# Substitutions in a minibinder against a DsrE/DsrF-like protein

The target is a DsrE/DsrF-like family protein from Nanoarchaeota.

Target sequence: MAKYVILFTKEDKNSLEKVIEFSKALKSSGAEDVKLCFTLEGIKMLDKRNEEYKLIISRHLQDLNKLNIKVNSCKDCSLKYNIDEENIIYKDEIFSFEVLNKLVDQGYHIITF

Starting binder sequence: DPLAKYLSEKDPVMGKIYLAPMSFVQSGQKELAIRVLEYLLERSDDPEEQAILREMLRIVRAQ

This is the structural model for those sequences.
Amino acid sequence: MAKYVILFTKEDKNSLEKVIEFSKALKSSGAEDVKLCFTLEGIKMLDKRNEEYKLIISRHLQDLNKLNIKVNSCKDCSLKYNIDEENIIYKDEIFSFEVLNKLVDQGYHIITF
Amino acid sequence: DPLAKYLSEKDPVMGKIYLAPMSFVQSGQKELAIRVLEYLLERSDDPEEQAILREMLRIVRAQ
């Protein structure tokens, strides 16, 4: 079954929950693995200083963990936007271009938002 | 494709989500496409979204 890395690259409040639900749909429907990666401007949606993002993401954390959907955050991007480690709502892993290259080499398909 | 254009103009992110199952069909993953659409339909409480998802299901199942 196919493997997916979802790149969320834009800060888009109205789409945040929909992209999370799509990630859950892929994994629940038989995808072998799904990684949800917040990078570029998308990293702003992991900033817990924005209460609305915190509430949206918190509603899904149990499902993401249960489905083993790893959340990746771009450290360089978070530094650019002054989002210290303590202000990241949630992450399992660090995202980088090098990580993305390795995932593609391992057969992951990229879906970009 | 008129449907794809309509969805992309109305809500580009949701357009990508609703049309991604066609990409799954094209790569030989028709069952994944059907299951994703069924999952999204089951969790939708918006009649317009439900109508779009049902139409996408009809199209995918006909492939």
């Amino acid at each position: 079954m196919a493997k997916y890395v979802i790149l969320f690259t834009k800060e888009d409040k109205n789409s945040l929950e929909k992209v999370i639900e799509f990630s859950k749909a892929l994994k629940s429907s038989g995808a072998e693995d799904v990684k949800l990666c917040f990078t570029l401007e998308g990293i702003k949606m992991l900033d817990k200083r924005n209460e609305e993002y915190k509430l949206i993401i918190s509603r899904h954390l149990q499902d993401l963990n249960k489905l083993n959907i790893k959340v990746n955050s771009c450290k360089d991007c978070s530094l650019k936007y002054n989002i210290d480690e303590e202000n990241i709502i949630y992450k399992d892993e660090i995202f980088s271009f090098e990580v993305l290259n390795k995932l593609v080499d391992q057969g992951y398909h990229i879906i970009t938002f | 494709d008129p449907l794809a254009k309509y969805l992309s103009e109305k809500d580009p992110v949701m357009g990508k989500i609703y049309l991604a199952p066609m990409s799954f069909v094209q790569s030989g993953q028709k069952e994944l496409a059907i299951r994703v659409l069924e999952y999204l339909l089951e969790r939708s409480d918006d009649p317009e979204e439900q109508a779009i998802l049902r139409e996408m299901l009809r199209i995918v199942r006909a492939q």

All structures and effects on binding described here come from computation, not from experiment.

## Helix 4, helix 2 and the adjoining loop

The first design, Glu49→Asp in binder helix 4, is predicted to be advantageous and becomes the current lead. The side chain shortens but stays negative. Neither residue touches the target consistently in this comparison, so the contacts leave the gain unexplained.

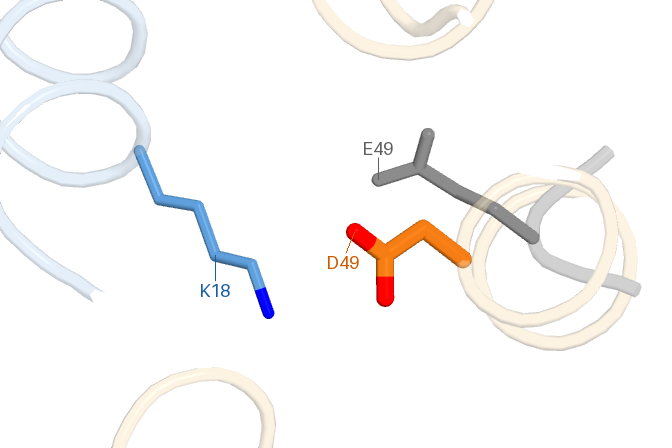
Glu49→Asp with target Lys18, showing the old side chain in gray, the new one in orange and target residues in blue. These views use one predicted model apiece and draw its polar contacts as dashes; the text counts only contacts that most of the models share.

Ala20→Leu, in helix 2, scores below the current lead and is dropped. Both residues rest against target Phe22. Leucine finds no additional partner, which suggests that its bulk is hard to accommodate here.

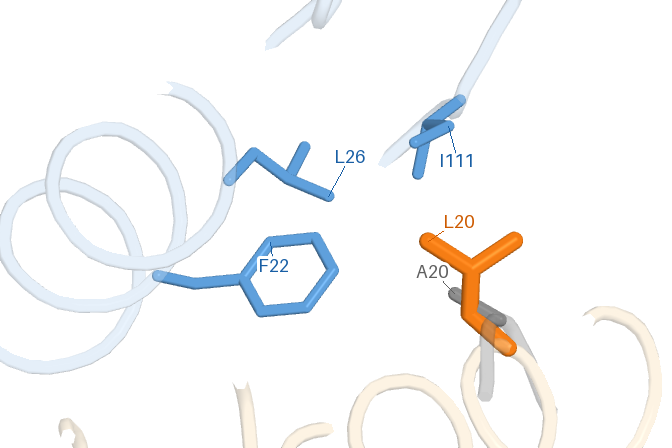
Ala20→Leu with target Phe22, Leu26 and Ile111.

With Gln29→Lys, in the loop after helix 2, predicted binding is essentially unchanged, and the lead stands. Glutamine only grazes target Ala2 and Tyr4, while lysine has no lasting partner. Gains and losses along binder helix 3 may offset each other.

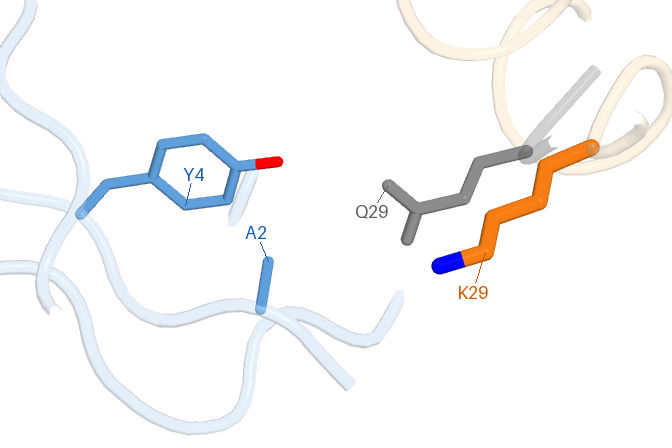
Gln29→Lys with target Ala2 and Tyr4.

## Around target Lys18, Glu21 and Lys24

Arg43→Gln, in helix 3, is predicted to be severely damaging and is discarded. Arginine lies against target Glu21 and forms a salt bridge with it, whereas neutral glutamine keeps only the packing. The charge pair appears to outweigh any repulsion between arginine and nearby target Lys24.

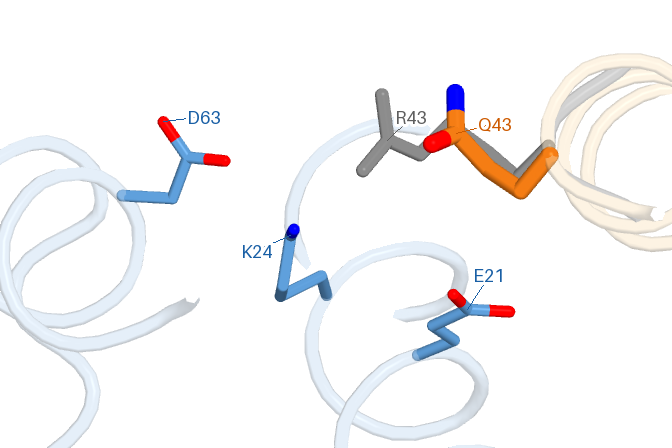
Arg43→Gln with target Glu21, Lys24 and Asp63.

The modelled interface deteriorates with Asp11→Pro, in the loop before helix 2, so aspartate stays. Its salt bridge to target Lys18 gives way to a glancing contact between proline and target Asp12. Hydrogen bonds to target Thr112 and Ser29 also disappear, and new packing elsewhere does not seem to compensate.

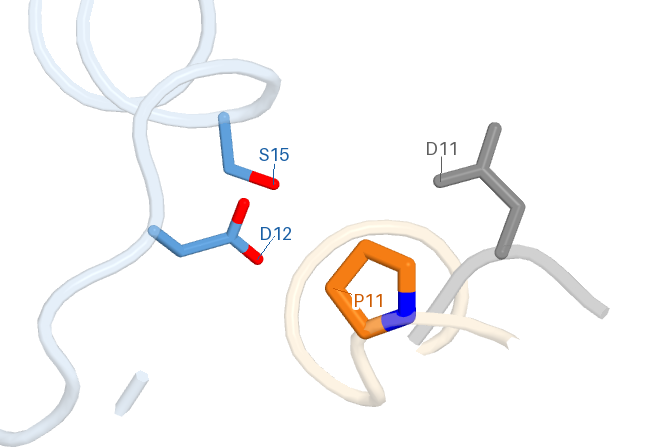
Asp11→Pro with target Asp12 and Ser15, the old binder overlaid on the new pose.

Tyr39→Leu, in helix 3, is predicted to be tolerated but does not displace the lead. Leucine retains tyrosine's contacts with target Ala25 and Ser28 while losing Lys24, and hydrogen bonds from binder Lys16 and Arg35 lapse. The aromatic ring therefore seems dispensable.

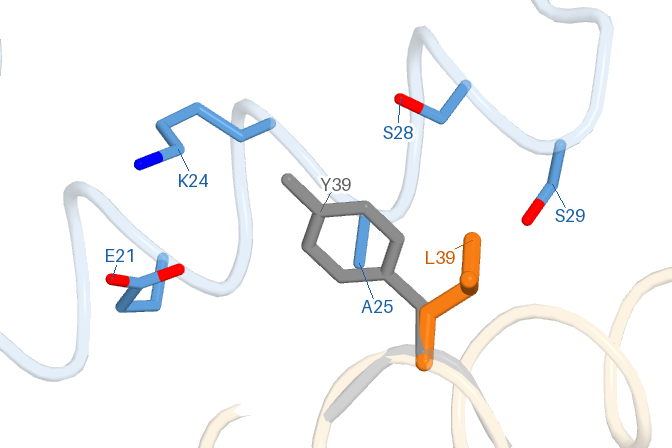
Tyr39→Leu with target Glu21, Lys24, Ala25, Ser28 and Ser29.

## The binder's helical framework

Met14→Phe + Asp49→Pro scores far below the current lead and is rejected. Beforehand, Met14 in helix 2 just brushes target Lys18, and Asp49 has no regular partner. Afterward, the binder cannot be placed reliably on the target. The rigid ring might crowd the interface, or proline might disturb helix 4, but their effects cannot be separated.

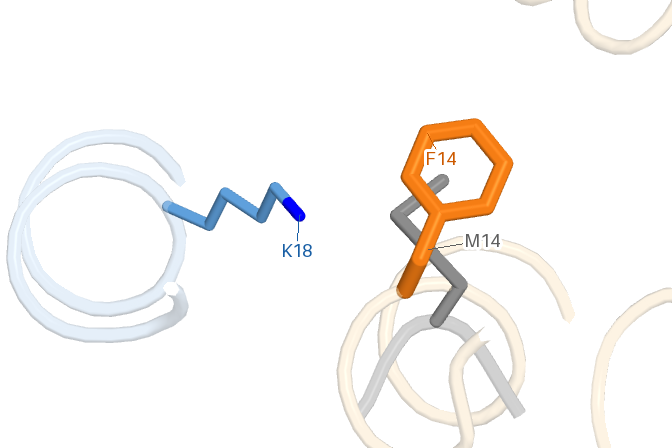
Met14→Phe with target Lys18.

Predicted binding is also sharply reduced by Ile17→Phe + Arg35→Pro, which is set aside without yielding a dependable pose. In the lead, Ile17 nestles against target Lys18, Phe22 and Phe113, while Arg35 hydrogen-bonds to Ser29. Proline lacks a backbone amide hydrogen and could distort helix 3, although the larger residue at 17 may share the blame.

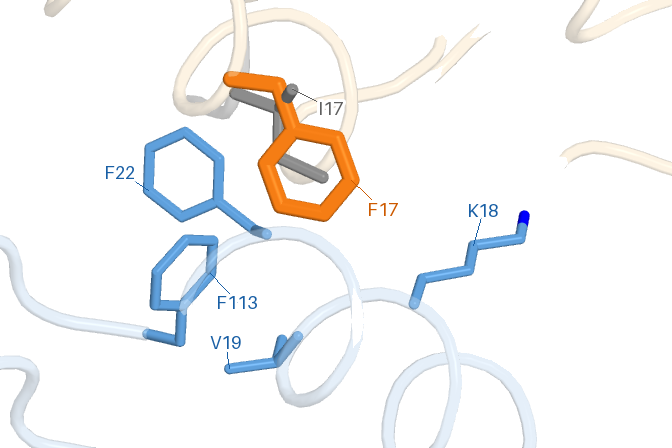
Ile17→Phe with target Lys18, Val19, Phe22 and Phe113.

## Near target Ser29 and Ser15

Leu32→Phe, in helix 3, greatly improves the modelled interface and gives the new lead. Leucine contacts only target Ser29, whereas phenylalanine also reaches Met1, Tyr4, Leu26 and Gly30. The broad, nonpolar ring probably covers a surface that leucine leaves exposed.

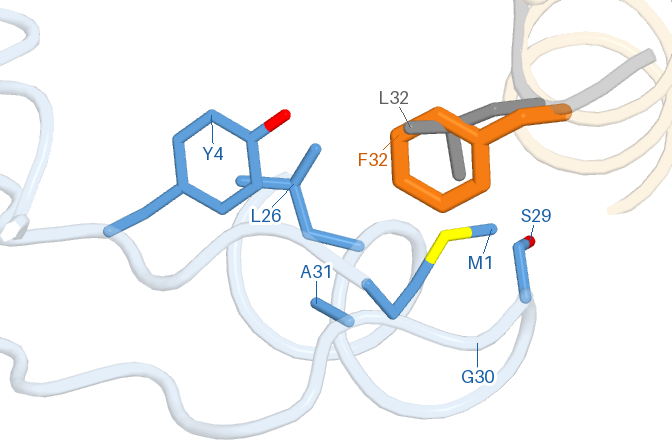
Leu32→Phe with target Met1, Tyr4, Leu26, Ser29, Gly30 and Ala31.

Arg35→Lys scores level with the current lead and is not adopted. Lysine gives up arginine's side-chain hydrogen bond to the backbone of target Ser29, but preserves the packing and the bond made by its own backbone. Those retained contacts may be the ones that matter.

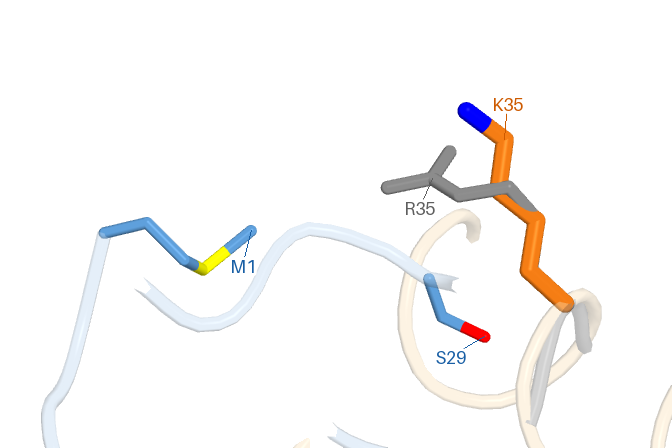
Arg35→Lys with target Met1 and Ser29.

Pro12→Leu, at the start of helix 2, is predicted to be highly damaging, and proline is retained. Neither residue engages the target steadily, but neighboring Asp11 loses its salt bridge to target Lys18, while binder Phe32 picks up target Ala31. Proline often suits the first turn of a helix, and here its rigidity may hold Asp11 in position.

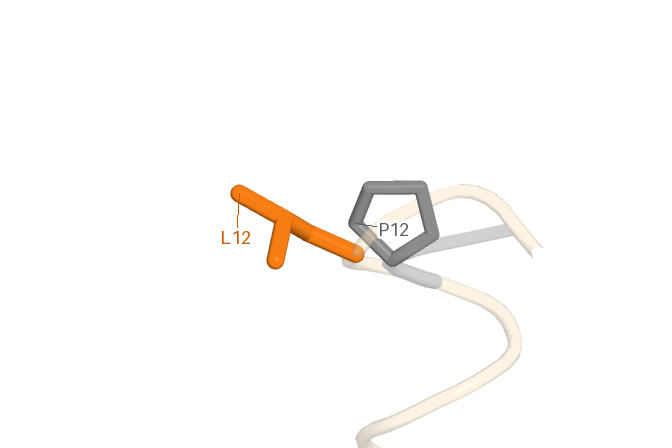
Pro12→Leu, with no target residue near enough to be drawn.

Phe32→Tyr leaves predicted binding about the same, so phenylalanine remains. Tyrosine adds a hydrogen bond to the backbone of target Leu26 and keeps most of the ring's contacts, but loses Tyr4. Binder Met14 and Arg35 also shed some packing. The shared aromatic ring appears to supply the benefit, with no net gain from the hydroxyl.

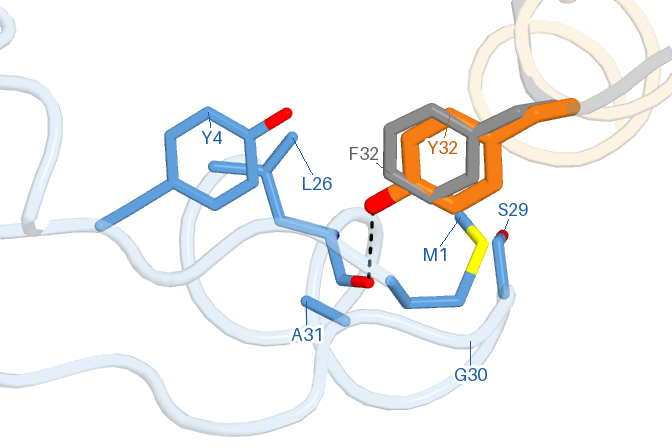
Phe32→Tyr with target Met1, Tyr4, Leu26, Ser29, Gly30 and Ala31.

Val13→Ser, in helix 2, reduces predicted binding and is not carried forward. Valine sits against target Ser15 and Phe113, which the smaller, polar serine only skims. Binder Asp11 again loses target Lys18 and now lies near the like-charged Asp12. Valine may both cover nonpolar surface and help orient the preceding loop.

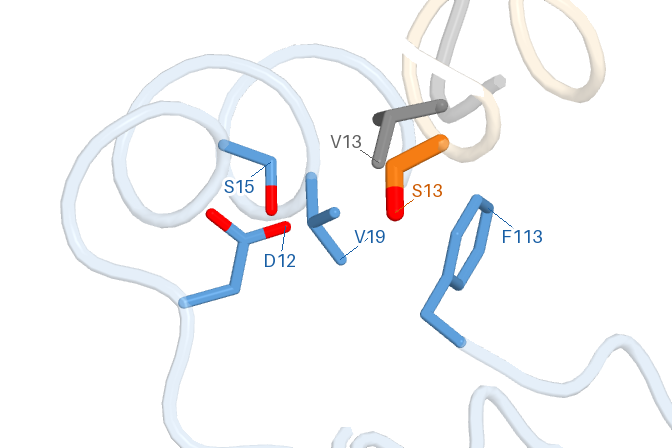
Val13→Ser with target Asp12, Ser15, Val19 and Phe113.

## Facing target Tyr4 and Phe22

Pro21→Ala + Phe24→Gln, both in helix 2, scores above the current lead and replaces it. Position 21 has no persistent target contact in either form. At 24, phenylalanine's packing against target Tyr4 and Leu26 is exchanged for a hydrogen bond to Tyr4. Elsewhere, binder Val13, Phe32 and Val36 gain contacts, while Met14, Ala20 and Arg35 lose some. The new bond or a more relaxed helix could be responsible, since neither substitution is tested alone.

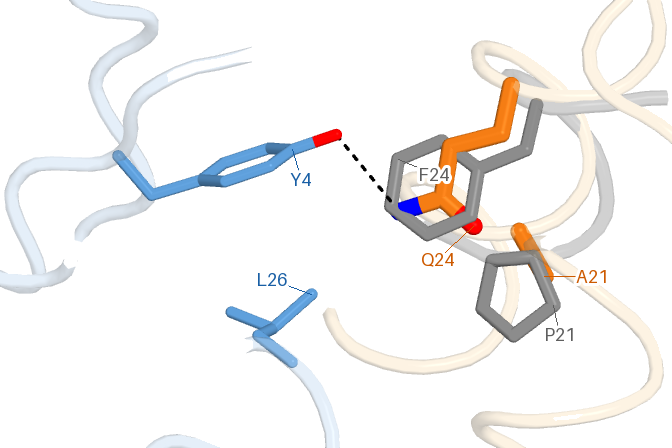
Phe24→Gln and Pro21→Ala with target Tyr4 and Leu26.

The modelled interface deteriorates with Ile17→Phe + Leu40→Ala, and the pair is dropped. Phenylalanine keeps isoleucine's contacts with target Phe22 and Phe113 and adds Lys18, although binder Val13 loses target Ser15. In helix 3, Leu40 covers target Glu21, Phe22 and Ala25, while alanine scarcely reaches Ala25. The lost packing is a plausible cause, but Phe17 may contribute, as both designs containing it score lower.

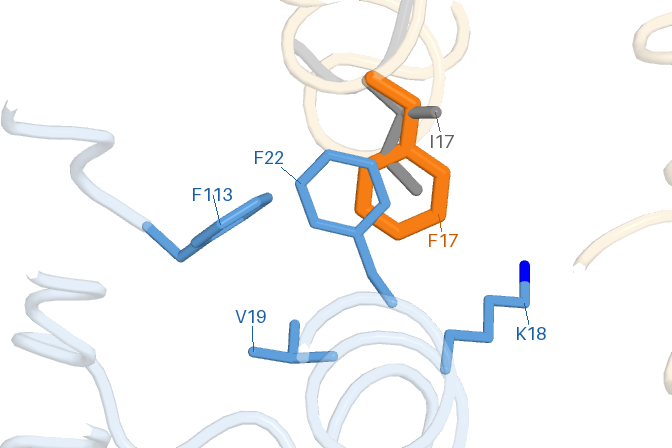
Ile17→Phe with target Lys18, Val19, Phe22 and Phe113.

Leu40→Ile is predicted to be tolerated, with no advantage over the lead, which keeps leucine. Isoleucine loses target Glu21 but still meets Phe22 and Ala25, suggesting that a nonpolar side chain of this size is sufficient.

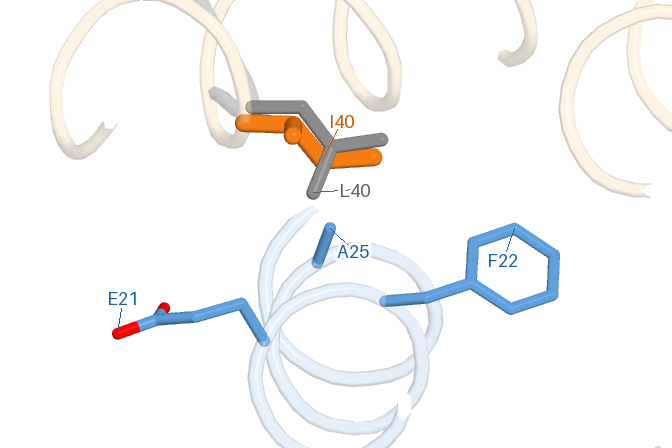
Leu40→Ile with target Glu21, Phe22 and Ala25.

## The assembled interface

The best design overall carries Pro21→Ala + Phe24→Gln + Leu32→Phe + Glu49→Asp. It scores far above the starting binder, and its interface is predicted with confidence.

Final binder sequence: DPLAKYLSEKDPVMGKIYLAAMSQVQSGQKEFAIRVLEYLLERSDDPEDQAILREMLRIVRAQ

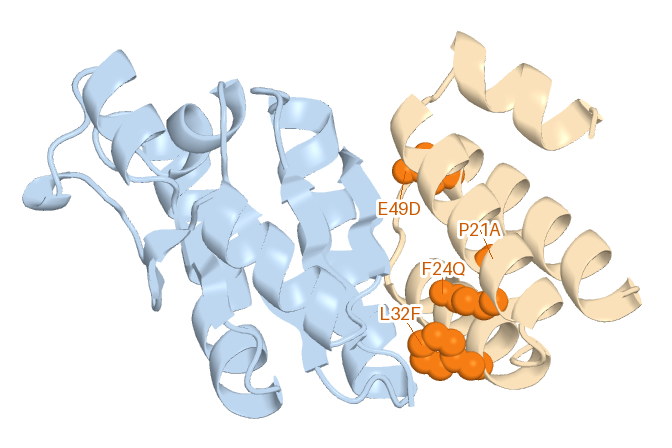
The final complex, with the target in pale blue, the binder in pale orange and side chains that differ from the start as orange spheres.

The predictions favor nonpolar coverage of the target surface around Phe22, Ala25, Leu26 and Phe113, supplied by binder Val13, Ile17, Val36 and either leucine or isoleucine at 40. An aromatic ring at 32, phenylalanine or tyrosine, extends that coverage toward target Met1 and Gly30. Position 20 does better with alanine than leucine, while position 39 accepts tyrosine or leucine.

Complementary charges are also favored. Binder Arg43 pairs with target Glu21, and Asp11 pairs with target Lys18, apparently supported by Pro12. In the final model Asp49 also forms a salt bridge to Lys18, a possible reason for its earlier advantage. Hydrogen bonds link binder Lys16 to the backbone of target Thr112, Arg35 and Val36 to Ser29, and Gln24 to Tyr4, though Gln24 is favored only as tested, together with Ala21.

The predictions argue against removing the charge at 11 or 43, replacing Pro12 with leucine, or making position 13 small and polar. Proline at 35 or 49, phenylalanine at 14 or 17, and alanine at 40 also warrant caution, although each appears only in a lower-scoring pair of substitutions.